Client: My target is a Galaxin-like repeats domain-containing protein from Unionidae, the freshwater mussels, possibly just one domain of it. I also have a 94-residue minibinder.

Target: MNGKGIWMSQVILLCGLYSWITPAVSFLGESVCGKTRYQPILNMCCGGVVQSRSGLWPSCCQTKGYDAAFKMCCSDSIQYRSGILPSCCETVGYDATFYMCCSGMIQSRSGLQPSCCGTIGYDAAIRKCCNGHVC

Starting binder: MSEKKKMVVYVSAENLELDEDLLEKILNKYGVEGFYLVRDSDTELRIIAPYSPEQAEKVAKALRSYRKELLKNANPEEREKIKKIRFVYEVEDN

Predicted structure:
């Protein structure tokens, strides 16, 4: 129990820690996506599906990977970023700098205070929506 | 007395031929009055109709139904293209 026992216990503890660290280091080199192992330097996990990491800003759109530096996700649709102010009109991207979305239809932005009256865009600074009609 | 206006809806797709016969059928189903279609290319159609708030509502509902009907039997590649069909409308003077 004296110096020899303490020395043996310290060696066993270090070996034991090394053994635990070694498996942990192996798992740090891999990740899990659902039940699938993958290497996170090359791949990523999107909704339980392994996807390739590619591009400057790898991102998920549901189960599909994409590069958010150049593309966007509208609901579950991947597409190129739409102009200066990318926005989604349901599954379709548009540039909100110049357009607006009402009821799934894209149209020119309406004035200073763009608002929807059903499918019709209007400027709420100078008009109102009355029972589904711009008044 | 009333000011005549028309609405023009640009229907466009990327790498997908648009089905104008189905679109016409659905526009009729939703009671859109006085419309006609113009095909600008395989991937570009215009719907031209007399403008009213009621017509705009009918057209919007018809276009959602058009996408839904196209998705019904689409394979995975077609589904991605159908989701990207763009509906852009403008109101113009006659």

What is the site like?

Consultant: It is largely strands, with the target's hydrophobic V92, M105, I106 and I120 among polar neighbors such as T119 and H133 and the acidic D76 and E90. Every structure and outcome here is a prediction, with no measured affinity behind it. Each mutant is compared with the parent, the best design so far.

Client: What do L63M, K84R and F87M do?

Consultant: The modelled interaction gets weaker. In the binder's second helix, position 63 loses its packing on target M105, although M87 in the fourth strand picks some up. R84 still meets target Q79 but drops lysine's hydrogen bond to the I78 backbone, and binder Y89 loses its bond to target Q107.

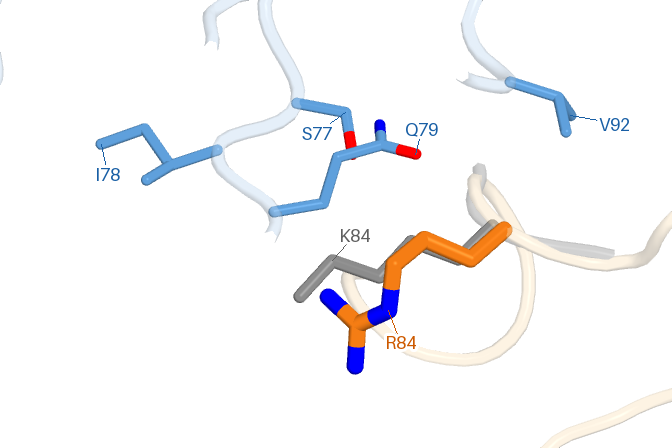
K84R near target I78 and Q79, with the old side chain gray, the new one orange and target residues blue. The close-ups each come from a single predicted structure, whose polar contacts are dashed; a bond that most other predictions lack is treated as absent in the text.

Client: And E57S, K83Q and R86L?

Consultant: Predicted affinity falls sharply, and no reliable pose emerges. In the parent, E57 bonds to target T119, K83 forms a salt bridge with D76, and R86 bonds to the G93 backbone. Neutral glutamine cannot replace that bridge, a plausible but unisolated cause.

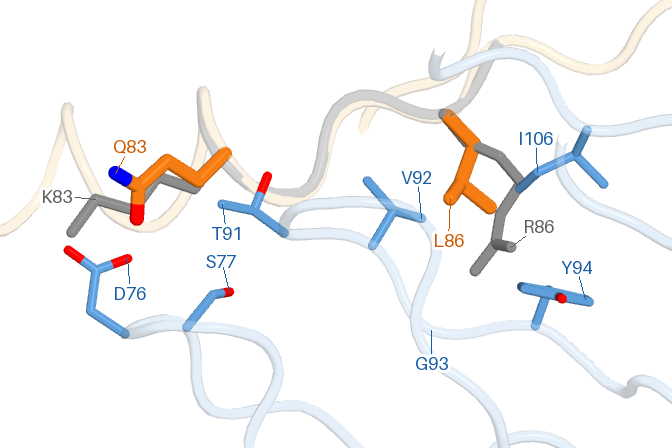
K83Q and R86L overlaid on the parent's pose, near target D76, T91 and V92.

Client: How about R67I, V88I and Y89W?

Consultant: They are predicted to impair binding severely, leaving the placement uncertain. R67 only grazes the target, but V88 and Y89 lie against its I106, where Y89 pairs backbone to backbone. Larger side chains may crowd this strand pairing.

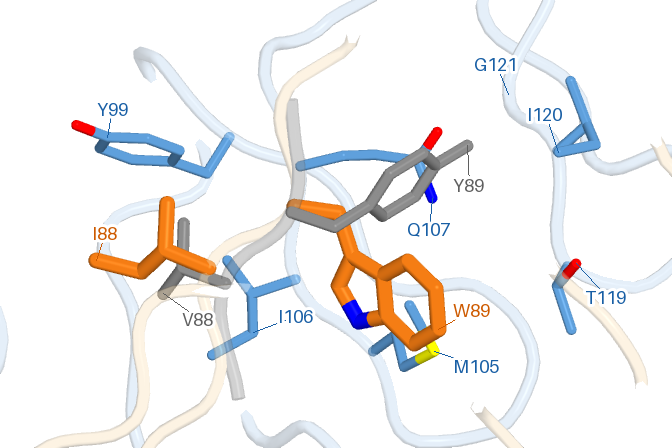
V88I and Y89W on the parent's pose, beside target M105, I106 and Q107.

Client: What about R86F with F87I?

Consultant: This mutant is far inferior by the score and has no trustworthy pose. Phenylalanine cannot make R86's side-chain hydrogen bonds, and branched isoleucine might disturb position 87's backbone pairing with target I106.

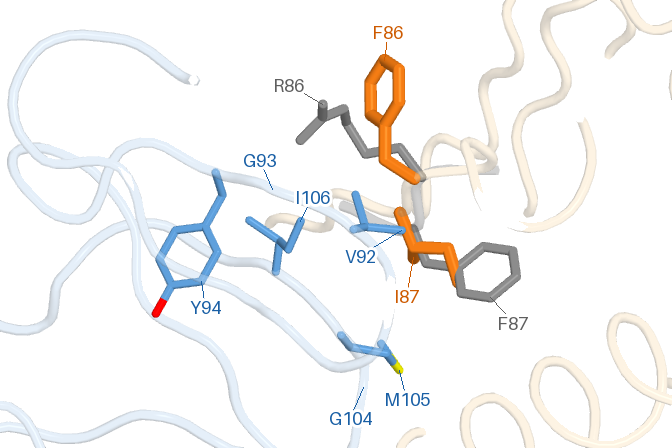
R86F and F87I superimposed on the parent's pose, near target V92, G93 and I106.

Client: L63E with F87M?

Consultant: The pair is predicted to destabilize the complex greatly, with no dependable arrangement. L63 normally rests on target M105, and burying a charge against that nonpolar side chain is probably costly.

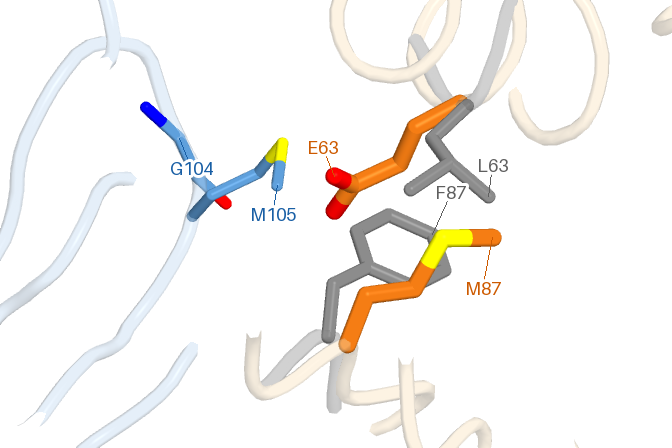
L63E and F87M on the parent's pose, by target G104 and M105.

Client: Suppose we swap charges, with E57K and K84E?

Consultant: The modelled interaction gets much weaker, and docking is uncertain. The parent's E57 accepts a hydrogen bond from the target's T119 backbone, while K84 donates one to its I78 backbone. Neither replacement can play the same role.

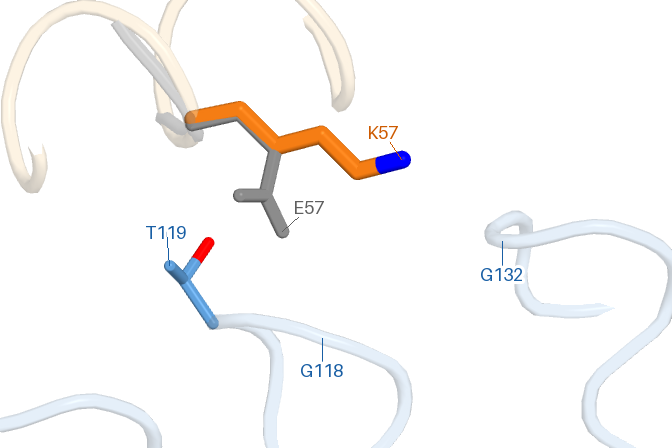
E57K overlaid on the parent's pose, near target T119 and G132.

Client: What happens with Y51M and L63F?

Consultant: Predicted affinity falls. Methionine keeps the binder loop's contact with target I120, but F63 only brushes M105, suggesting the ring fits less well than leucine. Binder R67 gains a salt bridge to target E90, while K84 loses its bond to target I78.

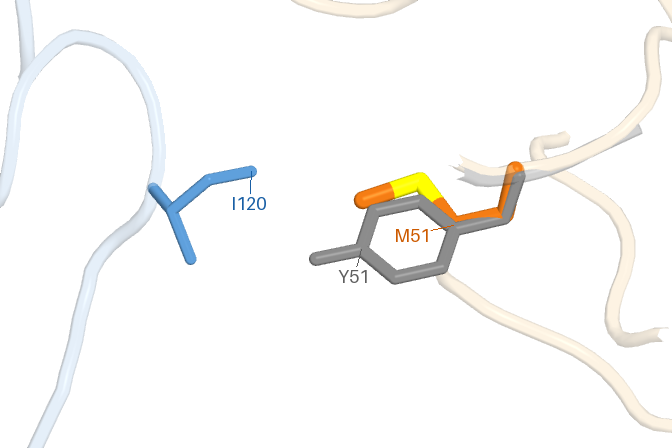
Y51M beside target I120.

Client: And E54D, A60Y and I85L?

Consultant: By the score, this mutant is far inferior. The shorter D54 loses target H133, and position 85 remains marginal. Y60 reaches target S103 and G104 as well as alanine's partners, M105 and T119, but binder E57 loses T119. The large ring may be wedging the helix away.

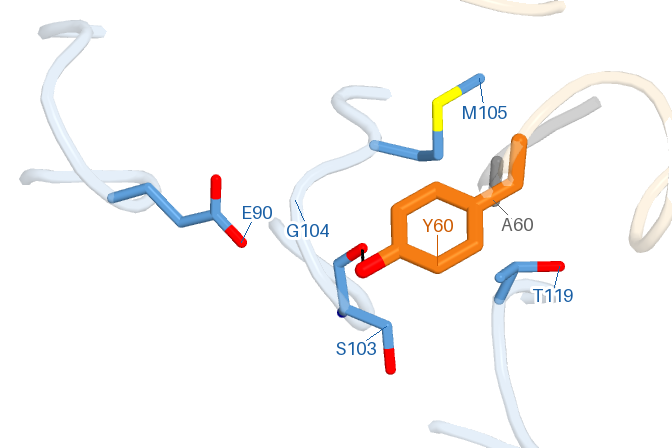
A60Y among target S103, G104, M105 and T119.

Client: What of D21E with Y51F?

Consultant: They are predicted to improve binding, so this becomes the parent. Position 21, in the first helix, makes no lasting target contact. F51 still lies against target I120, now joined by binder P53. Removing the hydroxyl may suit that nonpolar patch, though the mutations are not separated.

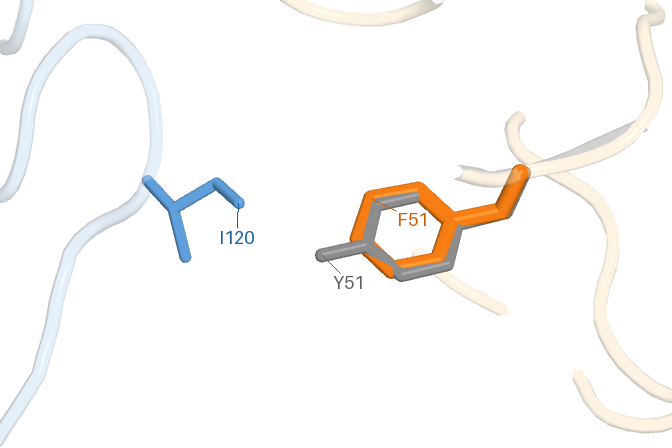
Y51F next to target I120.

Client: Then E57Q and K84E?

Consultant: Predicted affinity drops steeply, with no reliable pose. Glutamine could still hydrogen-bond to target T119, whereas glutamate cannot donate lysine's bond to the I78 backbone. K84E appears in both mutants with charge reversals, making it suspect, but always alongside a change at 57.

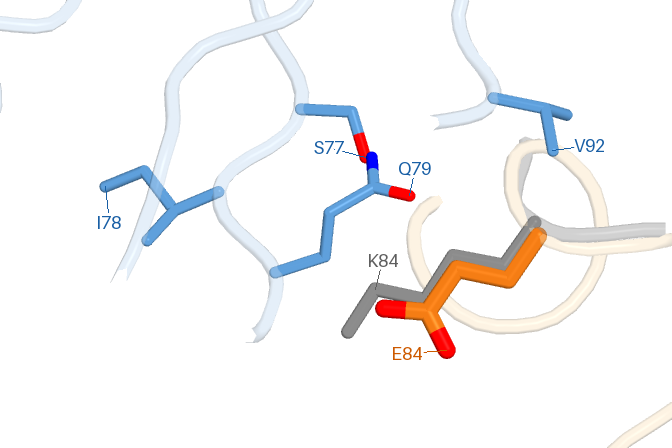
K84E on the parent's pose, near target I78 and Q79.

Client: How do F51Y and F87M fare?

Consultant: The modelled interaction gets far weaker. Y51 still touches target I120 and M87 still pairs with I106, so the contacts do not explain it. Every mutant containing F87M has scored below its parent, though none tests it alone.

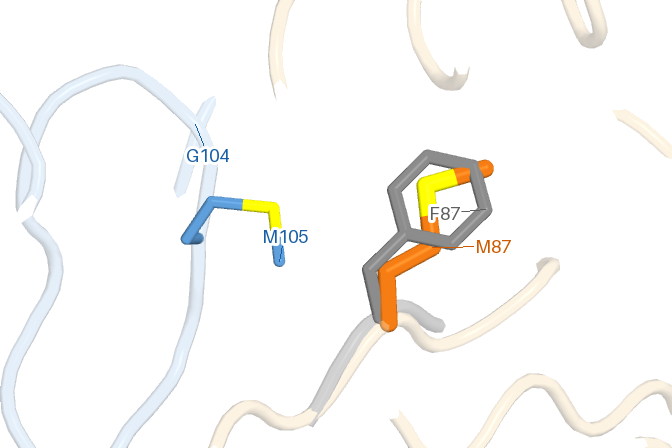
F87M near target G104 and M105.

Client: K83H with V88T?

Consultant: These are predicted to impair binding heavily, and the pose is unresolved. Histidine, shorter and mostly neutral, is a poor substitute in K83's salt bridge with target D76. Threonine also puts a hydroxyl where valine meets the target's hydrophobic I106.

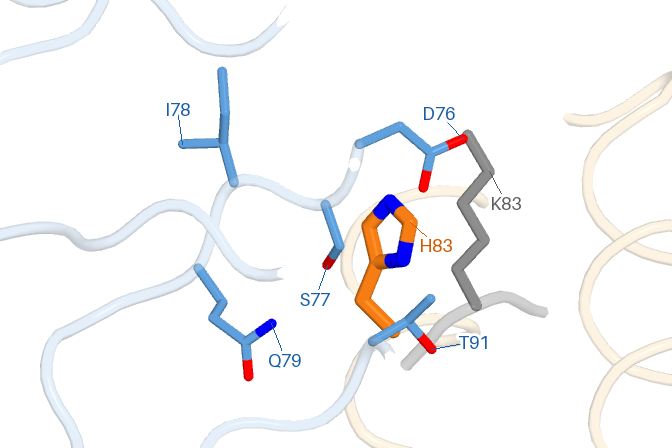
K83H near target D76, S77 and T91.

Client: What about E57S and R86P?

Consultant: Predicted affinity rises, and both are carried forward. Yet S57 gives up the hydrogen bonds to target T119, P86 gives up the one to G93, and binder K84 loses its bond to target I78. Contacts offer no explanation, although proline may stiffen the loop leading into the pairing strand. This makes K83Q a likelier culprit in the earlier E57S mutant.

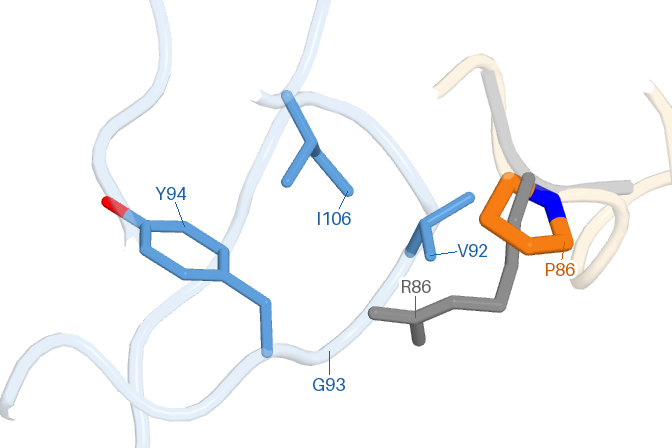
R86P near target V92, G93 and I106.

Client: And F51W, A60E and R64M?

Consultant: They are predicted to destabilize the complex severely, with no convincing placement. Methionine cannot keep R64's salt bridge to target E90 or its bond to the S103 backbone. E60 brings charge toward target M105, and W51 adds bulk by I120. Any could contribute.

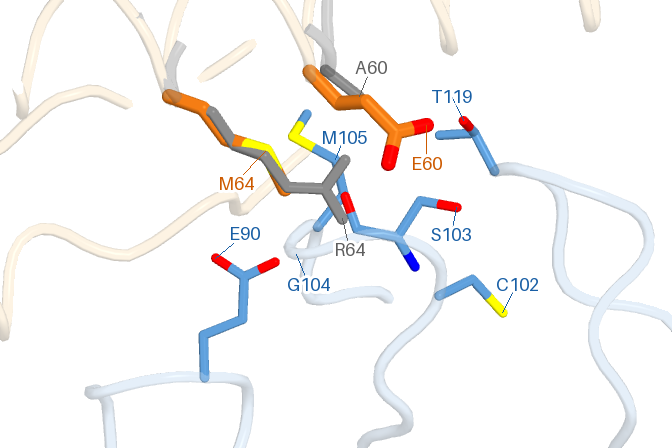
A60E and R64M laid over the parent's pose, near target E90, S103 and M105.

Client: E44K with I85T?

Consultant: The mutant is far inferior by the score, and its pose is uncertain. E44, in the binder's third strand, has no stable target contact, and I85 only skims target V92. The interface offers no explanation; the charge reversal might disturb the binder itself.

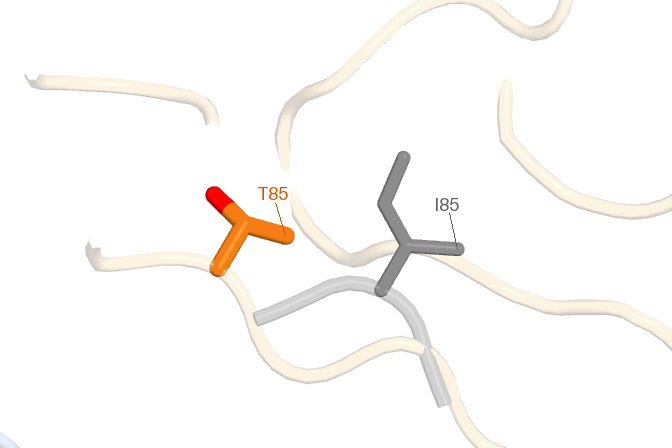
I85T on the parent's pose, with no target residue close enough to draw.

Client: What do F51M and E54D do?

Consultant: Predicted affinity is essentially unchanged, and the parent stays. M51 keeps the packing on target I120, while D54 loses the hydrogen bond to H133. That bond seems dispensable, which points toward A60Y in the earlier E54D mutant.

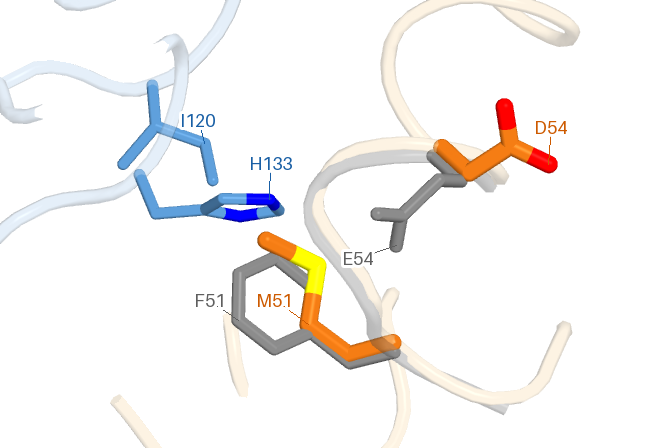
F51M and E54D by target I120 and H133.

Client: How about P53S, I85T and Y89L?

Consultant: The modelled interaction gets stronger, making this the parent. S53 adds a hydrogen bond to target H133, and binder A56 now meets target I120 in place of P53. L89 loses tyrosine's bonds to target Q107 and T119 but keeps its packing on M105 and Q107 and its pairing with I106. T85 stays peripheral and is tolerated here, casting suspicion on E44K earlier. No single mutation can take the credit.

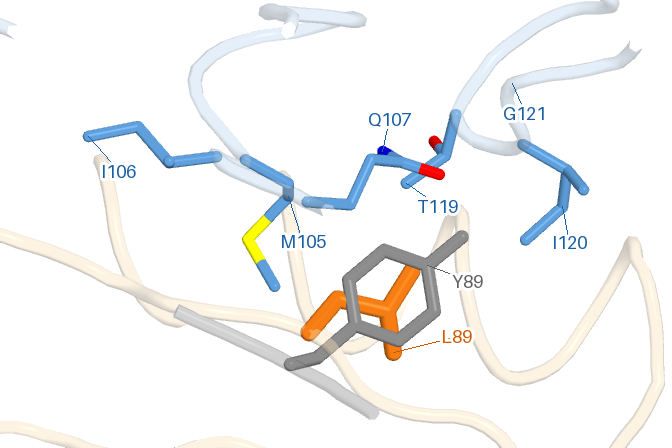
Y89L beside target M105, I106 and Q107.

Client: A56T with E90D?

Consultant: The score is about level, so neither is kept. T56 lies against target T119 and I120 as alanine does, suggesting room for a slightly larger residue. The binder's position 90 has no persistent target contact either way.

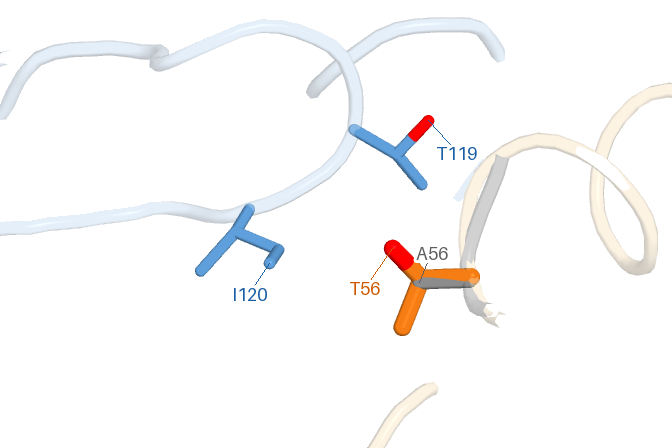
A56T against target T119 and I120.

Client: And F51I with T85I?

Consultant: The modelled interaction holds steady, and the parent is retained. I51 covers target I120, so an aromatic ring appears unnecessary. Position 85 scarcely reaches target V92 with either side chain.

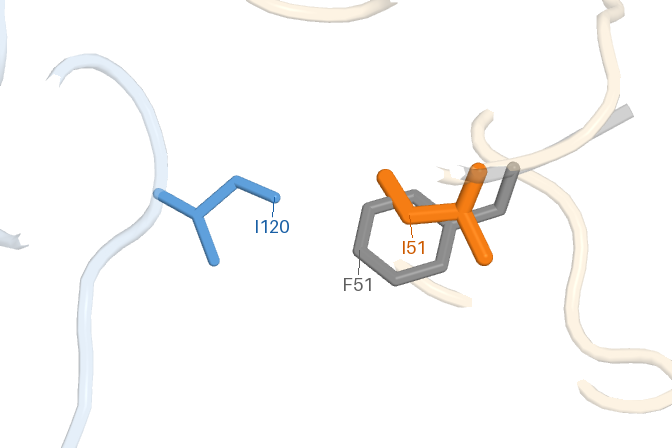
F51I beside target I120.

Client: Which design is best overall?

Consultant: The one carrying D21E, Y51F, P53S, E57S, I85T, R86P and Y89L. It is far superior to the start by the score, with a confidently predicted interface.

Its sequence: MSEKKKMVVYVSAENLELDEELLEKILNKYGVEGFYLVRDSDTELRIIAPFSSEQASKVAKALRSYRKELLKNANPEEREKIKKTPFVLEVEDN

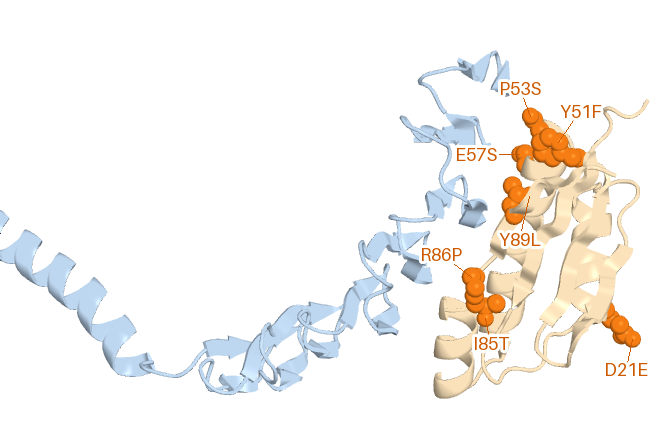
The final complex, with the target pale blue, the binder pale orange and side chains that differ from the start as orange spheres.

Client: So what does this target want from a binder?

Consultant: The predictions favor a nonpolar cover for target M105, supplied by binder V9, A60, L63, F87 and L89. Positions 87 and 89 pair their backbones with target I106, while V88 rests on its side chain. Target I120 suits a hydrophobic residue at 51, whether phenylalanine, methionine or isoleucine, with a small neighbor at 56.

Around that core, the predictions favor keeping binder K83 and R64 opposite target D76 and E90, K84 beside target Q79, and serine at 53 for target H133. The starting hydrogen bonds from binder positions 54, 57, 86 and the 89 side chain appear expendable.

They disfavor bulk at 60, charge near target M105, replacing L63 or F87, removing either salt bridge, and acid at 84. Since the mutations come in groups, each of these preferences remains an inference.